# A nanobody on the strands of an ADF-H domain

The surface this nanobody covers is built mainly from strands of its target, an ADF-H domain-containing protein from Oryzinae. Aromatic, aliphatic and charged side chains lie together there, bordered by loops and helices. Every structure and binding outcome below is computed, and none has been measured.

Target sequence: MTRVDAAATASTKQKPRTEPELCSSSSSSSSVSLSPFRCCAAAADLAPLPLPPSSAMANSSSGVAVHDDCKLKFNELQSKRMHRFITFAMDNKGKEIIVDKIGDRTTSYEDFTSSLPEGDCRFAIYDFDFVTAEDVPKSRIFYILWSPDNAKVRSKMLYASSNEKFKKELNGIQLELQATDASEISLDALKDRVK

Starting nanobody: QVQLQESGGGLVQAGGSLRLSCAASGIIISYNVAAWYRQTPGKQRERIAIITSHGIIAYVDSVKGRFTISRDDAKNTMYLQMNSLIPEDTAVYYCNLIRFRGDGSEEFWGRGTQVTVSS

Modelled complex:
Amino acid sequence: MTRVDAAATASTKQKPRTEPELCSSSSSSSSVSLSPFRCCAAAADLAPLPLPPSSAMANSSSGVAVHDDCKLKFNELQSKRMHRFITFAMDNKGKEIIVDKIGDRTTSYEDFTSSLPEGDCRFAIYDFDFVTAEDVPKSRIFYILWSPDNAKVRSKMLYASSNEKFKKELNGIQLELQATDASEISLDALKDRVK
Amino acid sequence: QVQLQESGGGLVQAGGSLRLSCAASGIIISYNVAAWYRQTPGKQRERIAIITSHGIIAYVDSVKGRFTISRDDAKNTMYLQMNSLIPEDTAVYYCNLIRFRGDGSEEFWGRGTQVTVSS
Repeated sequence: MTRVDAAATASTKQKPRTEPELCSSSSSSSSVSLSPFRCCAAAADLAPLPLPPSSAMANSSSGVAVHDDCKLKFNELQSKRMHRFITFAMDNKGKEIIVDKIGDRTTSYEDFTSSLPEGDCRFAIYDFDFVTAEDVPKSRIFYILWSPDNAKVRSKMLYASSNEKFKKELNGIQLELQATDASEISLDALKDRVK
Repeated sequence: QVQLQESGGGLVQAGGSLRLSCAASGIIISYNVAAWYRQTPGKQRERIAIITSHGIIAYVDSVKGRFTISRDDAKNTMYLQMNSLIPEDTAVYYCNLIRFRGDGSEEFWGRGTQVTVSS
């Protein structure tokens, strides 16, 4: 049996010291979990930080957008009490929330509930005023997710996934309600929430 | 400027009826919380009926079943129908509105109208 001498290759090529370890995405979220570090070399020396969704999570500009009229009409209701209610719907493409209907202050509660479609979802704002147990008049602005059982599953999912983003666009919401049928949006349901 | 004008007060026999009106200018009654108050001599003004902007109504016990608050949105006027009047209903009756704005509220009052119930 002949032994084969492996010639020692003395040439070790100098590797670039830059490691392509920067494929880790950065962390940013509504919680305090984020990566404050910017140096690439330090990233190689640190344990990988939990990576939040991209900063676009808060700005989800590629997701469902909110038409400017939504905030404009909400501000008219909240600041000046110009409207009784506002309903909002997805546009035909499911990419933007738009104003659907506006009820003036003379509309009845029945007019509001009748404006909600039996077979599709809506977001709604309703200005509810009441008298407390101490006989003090107050008002509360309700945000309502109308998600009837007869709505298409895709519509329910689209409205549900957009709900938190849309609420954040409307500064001044005081109470929230989710409803799947008319009994869940009765005046008694609103009264129970303000107790 | 907001103005509230009560009318319809006067003298009435016990057991009779009277209808008070409150006409508003510079403010829309149906957009706001509206109420009737009354004040008897020597006593503090008391709220006897209230209607919220969405039509929820409440009364104090002493007038329940006898008094009815309502409003006519087309005339921007609130009413108090007072039936089965008793001498204890003798008072000055005031119209009141509360307007909510973003972070606060404003109150508006009429001048009052006298109601006198004789036995």

Numbering is sequential along each chain and follows no antibody scheme. Each trial makes one swap in the binder and compares it with the baseline, the best design up to that point.

At the start, the binder's CDR1 touches the target's R105 and D129, CDR2 lies along target residues F128 to V131, and CDR3 covers target residues P137 to S139.

## CDR1 and CDR2 near the target's R105 and D129

Trial 1. Is the effect of Y31Q, in CDR1, on affinity enhancing, neutral or detrimental?

Prediction: Enhancing. Y31 rests against the target's R105 and hydrogen-bonds to it through the backbone. Glutamine keeps the packing but loses that bond. The binder shifts, giving up some packing on the target's P137 and D129, while its G102 gains a backbone-to-backbone hydrogen bond with the target's S79. The slimmer, more flexible side chain may allow a better overall fit. Y31Q joins the baseline.

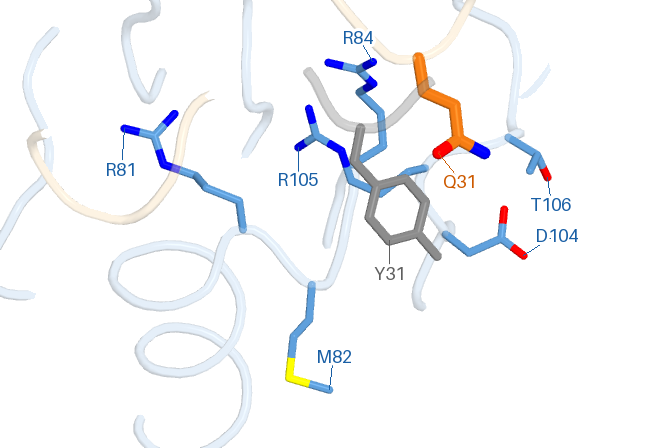
Y31Q near the target's R84, R105 and T106, with the old side chain gray, the new one orange and target residues blue. In every panel, a dashed line is a polar contact in that particular model; some don't hold up in repeat predictions, and the text doesn't count them.

Trial 2. Would the S53T variant, altered in CDR2, outcompete the baseline for the target?

Prediction: Plausibly not; they look evenly matched. S53 hydrogen-bonds to the target's R84 and D129, and its backbone also bonds to D129. Threonine retains the hydroxyl and all these bonds. Its extra methyl comes with some packing on D129 but no evident benefit, so serine stays.

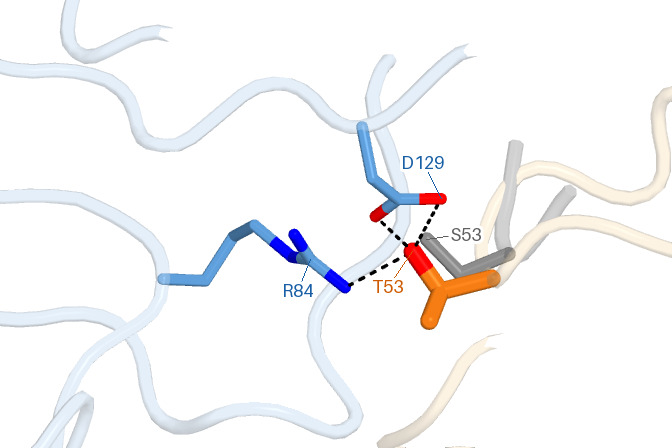
S53T with the target's R84 and D129.

## Along CDR3

Trial 3. In the model, does F100W tighten or loosen the complex?

Prediction: Neither; the modelled complex is about as tight as before. F100 lies on the target's P137, K138 and S139. Tryptophan covers these and also reaches the target's R81 and D129, while the binder's Q31 picks up the target's T106. Phenylalanine apparently supplies enough ring surface already, and it is kept.

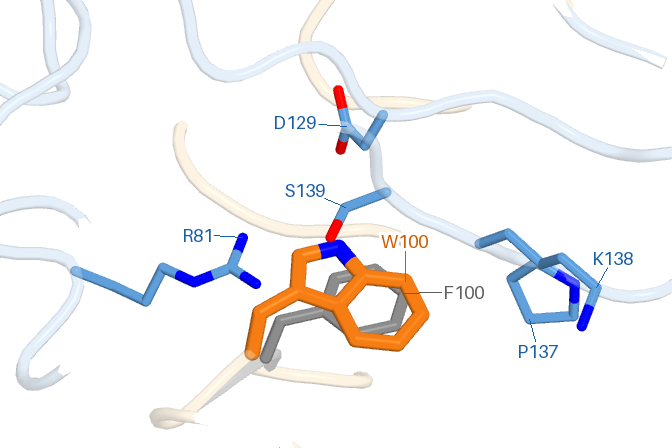
F100W among the target's R81, D129, P137, K138 and S139.

Trial 4. After R101I, does the binder hold the target more or less avidly?

Prediction: More avidly, it seems. R101 only grazes the target's S79, K80 and R81, and isoleucine just brushes S79 and R81. Removing a positive charge beside a lysine and an arginine may relieve repulsion. Elsewhere, the binder's framework residue R47 gains a salt bridge to the target's D135, and its H54 packs against the target's R84 and D129. R101I is carried forward.

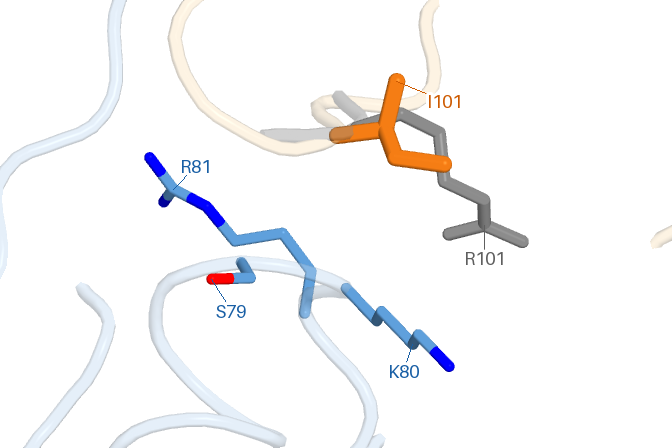
R101I beside the target's S79, K80 and R81.

## Back to CDR1 and CDR2

Trial 5. Is it true that Q31Y, which restores the original tyrosine, would leave binding unaffected?

Prediction: No, binding would drop sharply. In the current baseline, Q31 packs on the target's R105 and T106 and has a backbone hydrogen bond to R105. Tyrosine keeps only the R105 packing. The binder moves, and its I50 comes off the target's P137. Together with trial 1, this suggests that the bulky ring interferes with how the whole binder settles. Glutamine stays.

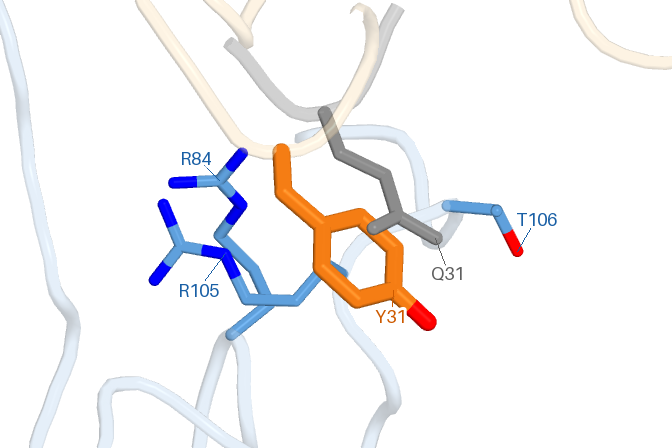
Q31Y near the target's R84, R105 and T106.

Trial 6. Is the S53W variant worse at binding than the baseline?

Prediction: Yes, far worse. Serine's hydrogen bonds tie CDR2 to the target's R84 and D129. With tryptophan, no reliable bound arrangement emerges, so there are no new contacts to read. A large ring without a hydroxyl probably can neither fit this polar site nor replace the bonds. The swap is dropped.

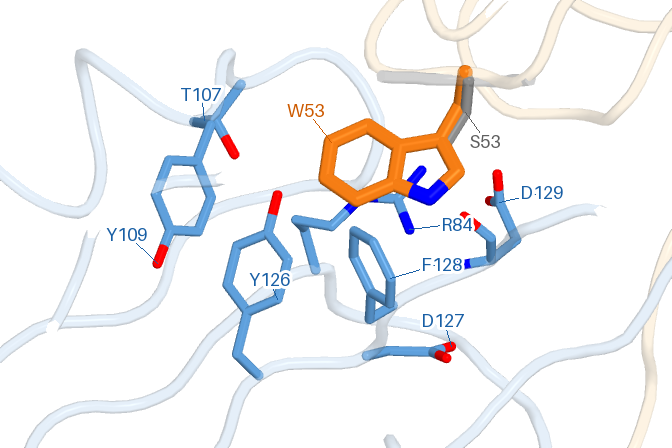
S53W, with the variant laid onto the earlier design's pose, near the target's R84, Y126, F128 and D129.

## The edges of the interface

Trial 7. How should D103Y, in CDR3, be classed for affinity: enhancing, neutral or detrimental?

Prediction: Neutral. D103 has no lasting contact with the target. Tyrosine reaches the target's helix residue Q78, but the binder's H54 and I56 lose their packing on the target's R84 and L187, respectively. The gain and losses may offset each other, or may all matter little. The baseline keeps aspartate.

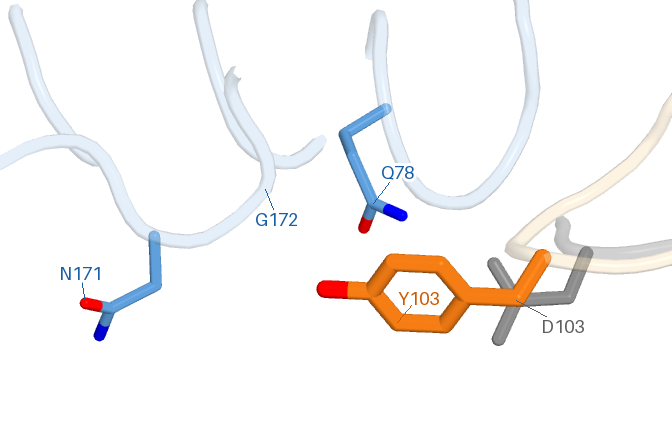
D103Y near the target's Q78, N171 and G172.

Trial 8. Would the I56A variant, altered in CDR2, beat the baseline in a contest for the target?

Prediction: No, plausibly it would lose. I56 nestles against the target's F128, L187 and K191, whose long side chain offers nonpolar surface too. Alanine is too short to stay in touch with them. The binder shifts, and its H54 loses packing on the target's R84 and a hydrogen bond to Y126. Isoleucine's hydrophobic bulk seems to steady this end of the loop, and it stays.

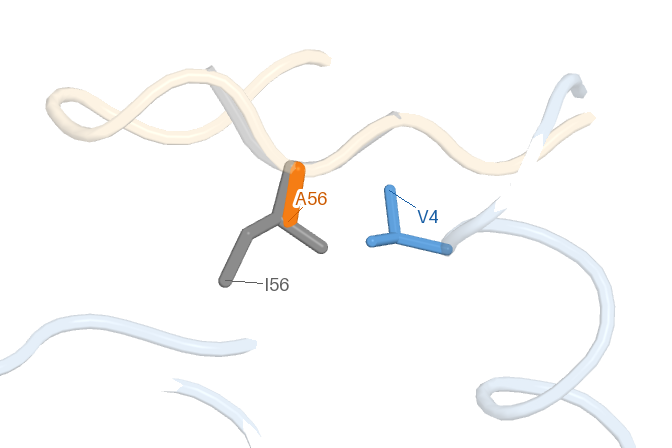
I56A, with the old binder laid onto the new pose and the target's V4 drawn.

Trial 9. Does A58V, also in CDR2, tighten or loosen the modelled complex?

Prediction: It tightens the complex. A58 makes no consistent contact, and valine only skims the target's D135. Meanwhile the binder's R47 loses its salt bridge to D135, and its H54 loses packing on the target's R84. These contacts do not explain the gain. A58V joins the baseline.

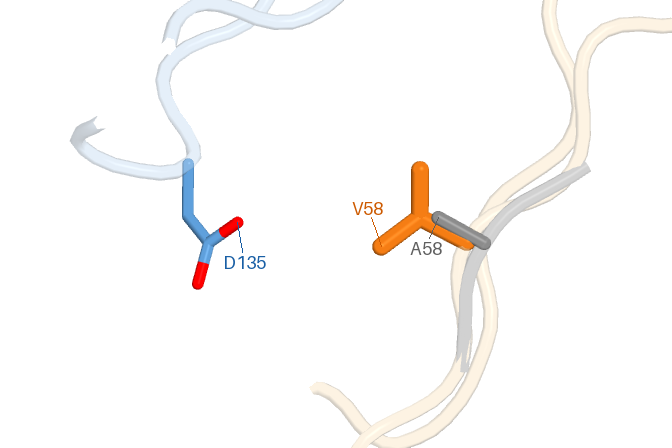
A58V near the target's D135, with the old binder laid onto the new pose.

## Over the target's D129 and P137

Trial 10. With V33A in CDR1, is the target bound more or less avidly?

Prediction: Much less avidly, it seems. V33 packs against the target's D129, whereas alanine leaves it and only grazes P137. Hydrogen bonds to D129 from the binder's S53 backbone and H54 vanish too. Valine's two methyl groups probably brace the aspartate against its CDR2 partners. Valine is retained.

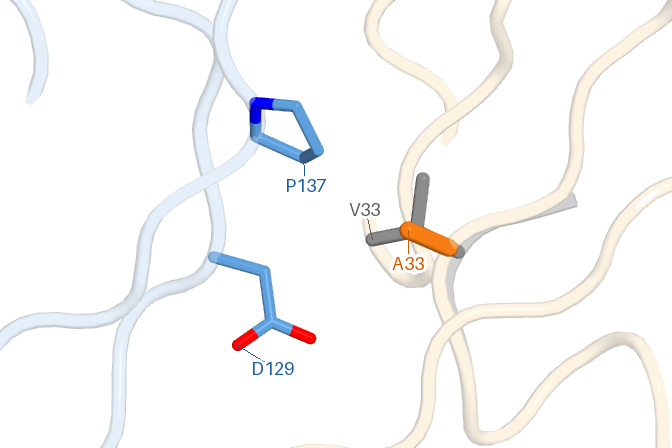
V33A with the target's D129 and P137.

Trial 11. Would F100Q, in CDR3, leave binding to the target unaffected?

Prediction: No, binding would fall steeply. In this baseline, F100 spans the target's D129, P137, K138 and S139. The glutamine variant yields no dependable pose. Aromatic rings stack well on proline and on the carbon chain of lysine, and a flexible amide is probably a poor substitute. The baseline is unchanged.

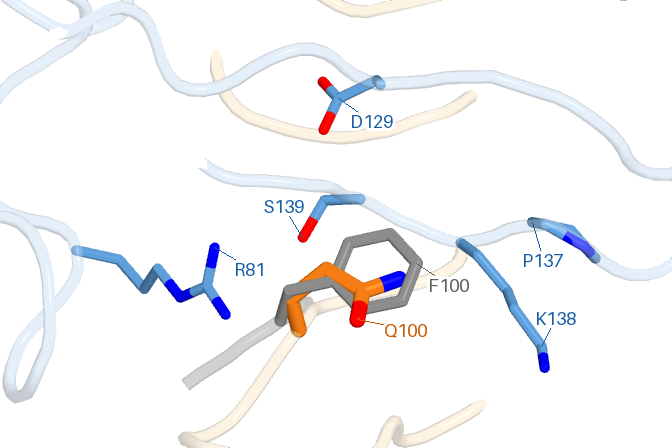
F100Q among the target's R81, D129, P137, K138 and S139.

Trial 12. Does the F100N variant bind less well than the baseline?

Prediction: Yes, far less well. Asparagine is shorter than glutamine and offers still less surface to the target patch around P137 that phenylalanine covers. Again the binder cannot be placed with confidence. Since tryptophan is tolerated and both amides fare badly, a broad, largely nonpolar face appears to be what counts. F100 stays.

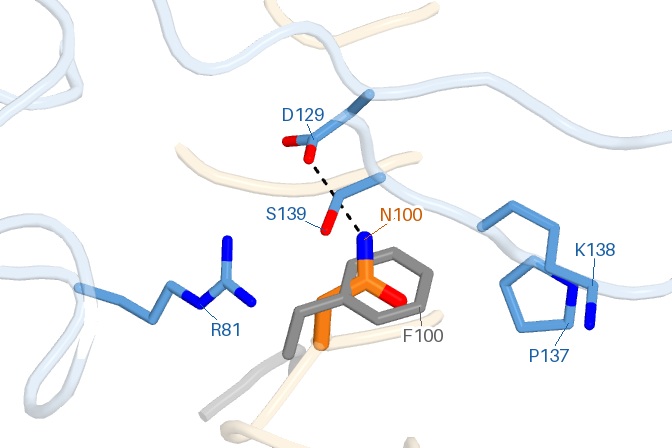
F100N among the target's R81, D129, P137, K138 and S139.

Trial 13. For affinity, is T52N in CDR2 enhancing, neutral or detrimental?

Prediction: Strongly detrimental. T52 sits against the target's D129 and F130, while asparagine makes only glancing contact with these and V131. The binder shifts and gains packing on the target's P137, R84 and D135. However, its V33 leaves D129, and the bonds to D129 from its S53 backbone and H54 break. Compact, branched threonine seems to keep CDR2 aligned on the strand, so it is kept.

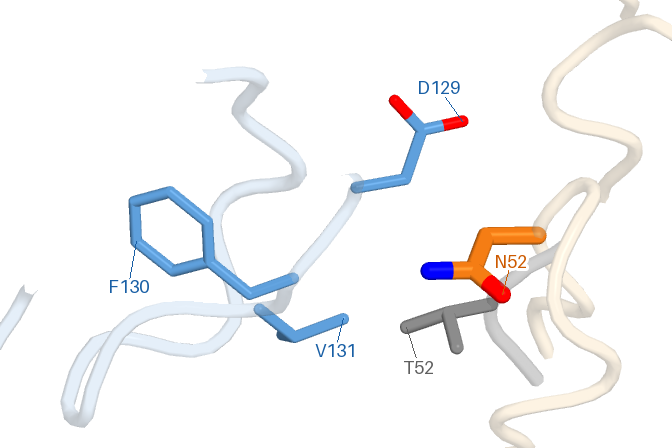
T52N beside the target's D129, F130 and V131.

## Hydrogen bonds from CDR3 and CDR2

Trial 14. Would the G102P variant, altered in CDR3, outcompete the baseline?

Prediction: No, it would probably lose. The backbone of G102 hydrogen-bonds to the target's S79 backbone and to R81. Proline merely packs on S79. It lacks a backbone NH and restricts the loop's shape, which may explain the missing bonds. The binder's R47 regains its salt bridge to the target's D135, and its H54 regains the target's R84 but loses a hydrogen bond to D129. Glycine stays.

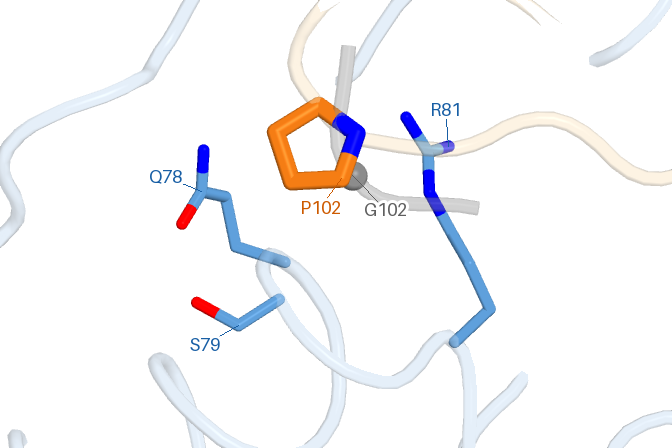
G102P near the target's Q78, S79 and R81.

Trial 15. In the model, does S53N in CDR2 tighten or loosen the complex?

Prediction: It loosens the complex greatly. Serine's hydrogen bonds to the target's R84 and D129 give way to faint contact with R84, R105 and D129, and the binder's H54 loses its bond to D129 as well. Polarity alone does not appear sufficient. With threonine tolerated and tryptophan not, the site seems to need a hydroxyl close to the backbone. Serine remains.

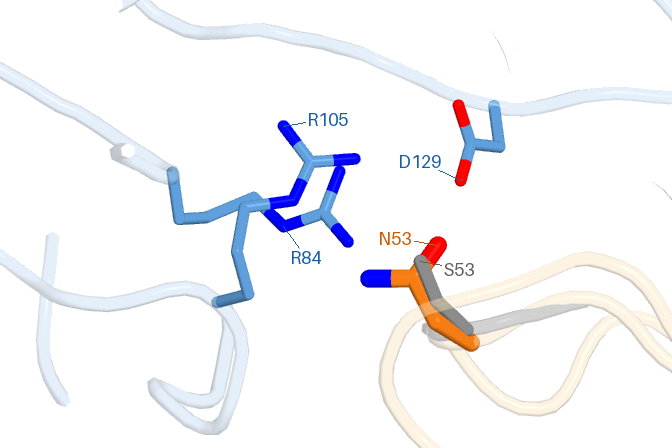
S53N with the target's R84, R105 and D129.

## What this target wants from a binder

The best design overall carries Y31Q, R101I and A58V. It is predicted to bind far better than the starting nanobody, with moderate confidence in the modelled interface.

Final nanobody: QVQLQESGGGLVQAGGSLRLSCAASGIIISQNVAAWYRQTPGKQRERIAIITSHGIIVYVDSVKGRFTISRDDAKNTMYLQMNSLIPEDTAVYYCNLIRFIGDGSEEFWGRGTQVTVSS

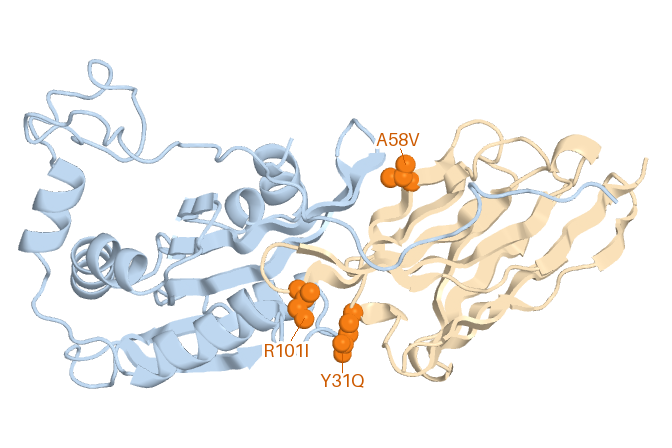
The whole final complex, with the target pale blue, the binder pale orange and the side chains that differ from the start as orange spheres.

The predictions favor a close fit around the target's D129. On the binder, that means valine at 33 and threonine at 52 for packing, and serine or threonine at 53 for hydrogen bonds to D129 and the target's R84. The binder's H54 completes this network, although it is never swapped here.

They also favor an aromatic ring at binder position 100, over target residues P137 to S139, and hydrophobic bulk at 56, against the target's F128 and K191. Glycine suits 102, where the backbone bonds to the target's S79 and R81. At the edges, glutamine is preferred to tyrosine at 31, uncharged isoleucine to arginine at 101, and valine to alanine at 58.

The swaps to avoid, by these predictions, are alanine at 33 or 56, amides at 52, 53 or 100, tryptophan at 53 and proline at 102. Extra contact, as at 100 or 103, need not improve predicted binding, while each swap that costs a hydrogen bond to the target's D129 is predicted to weaken it.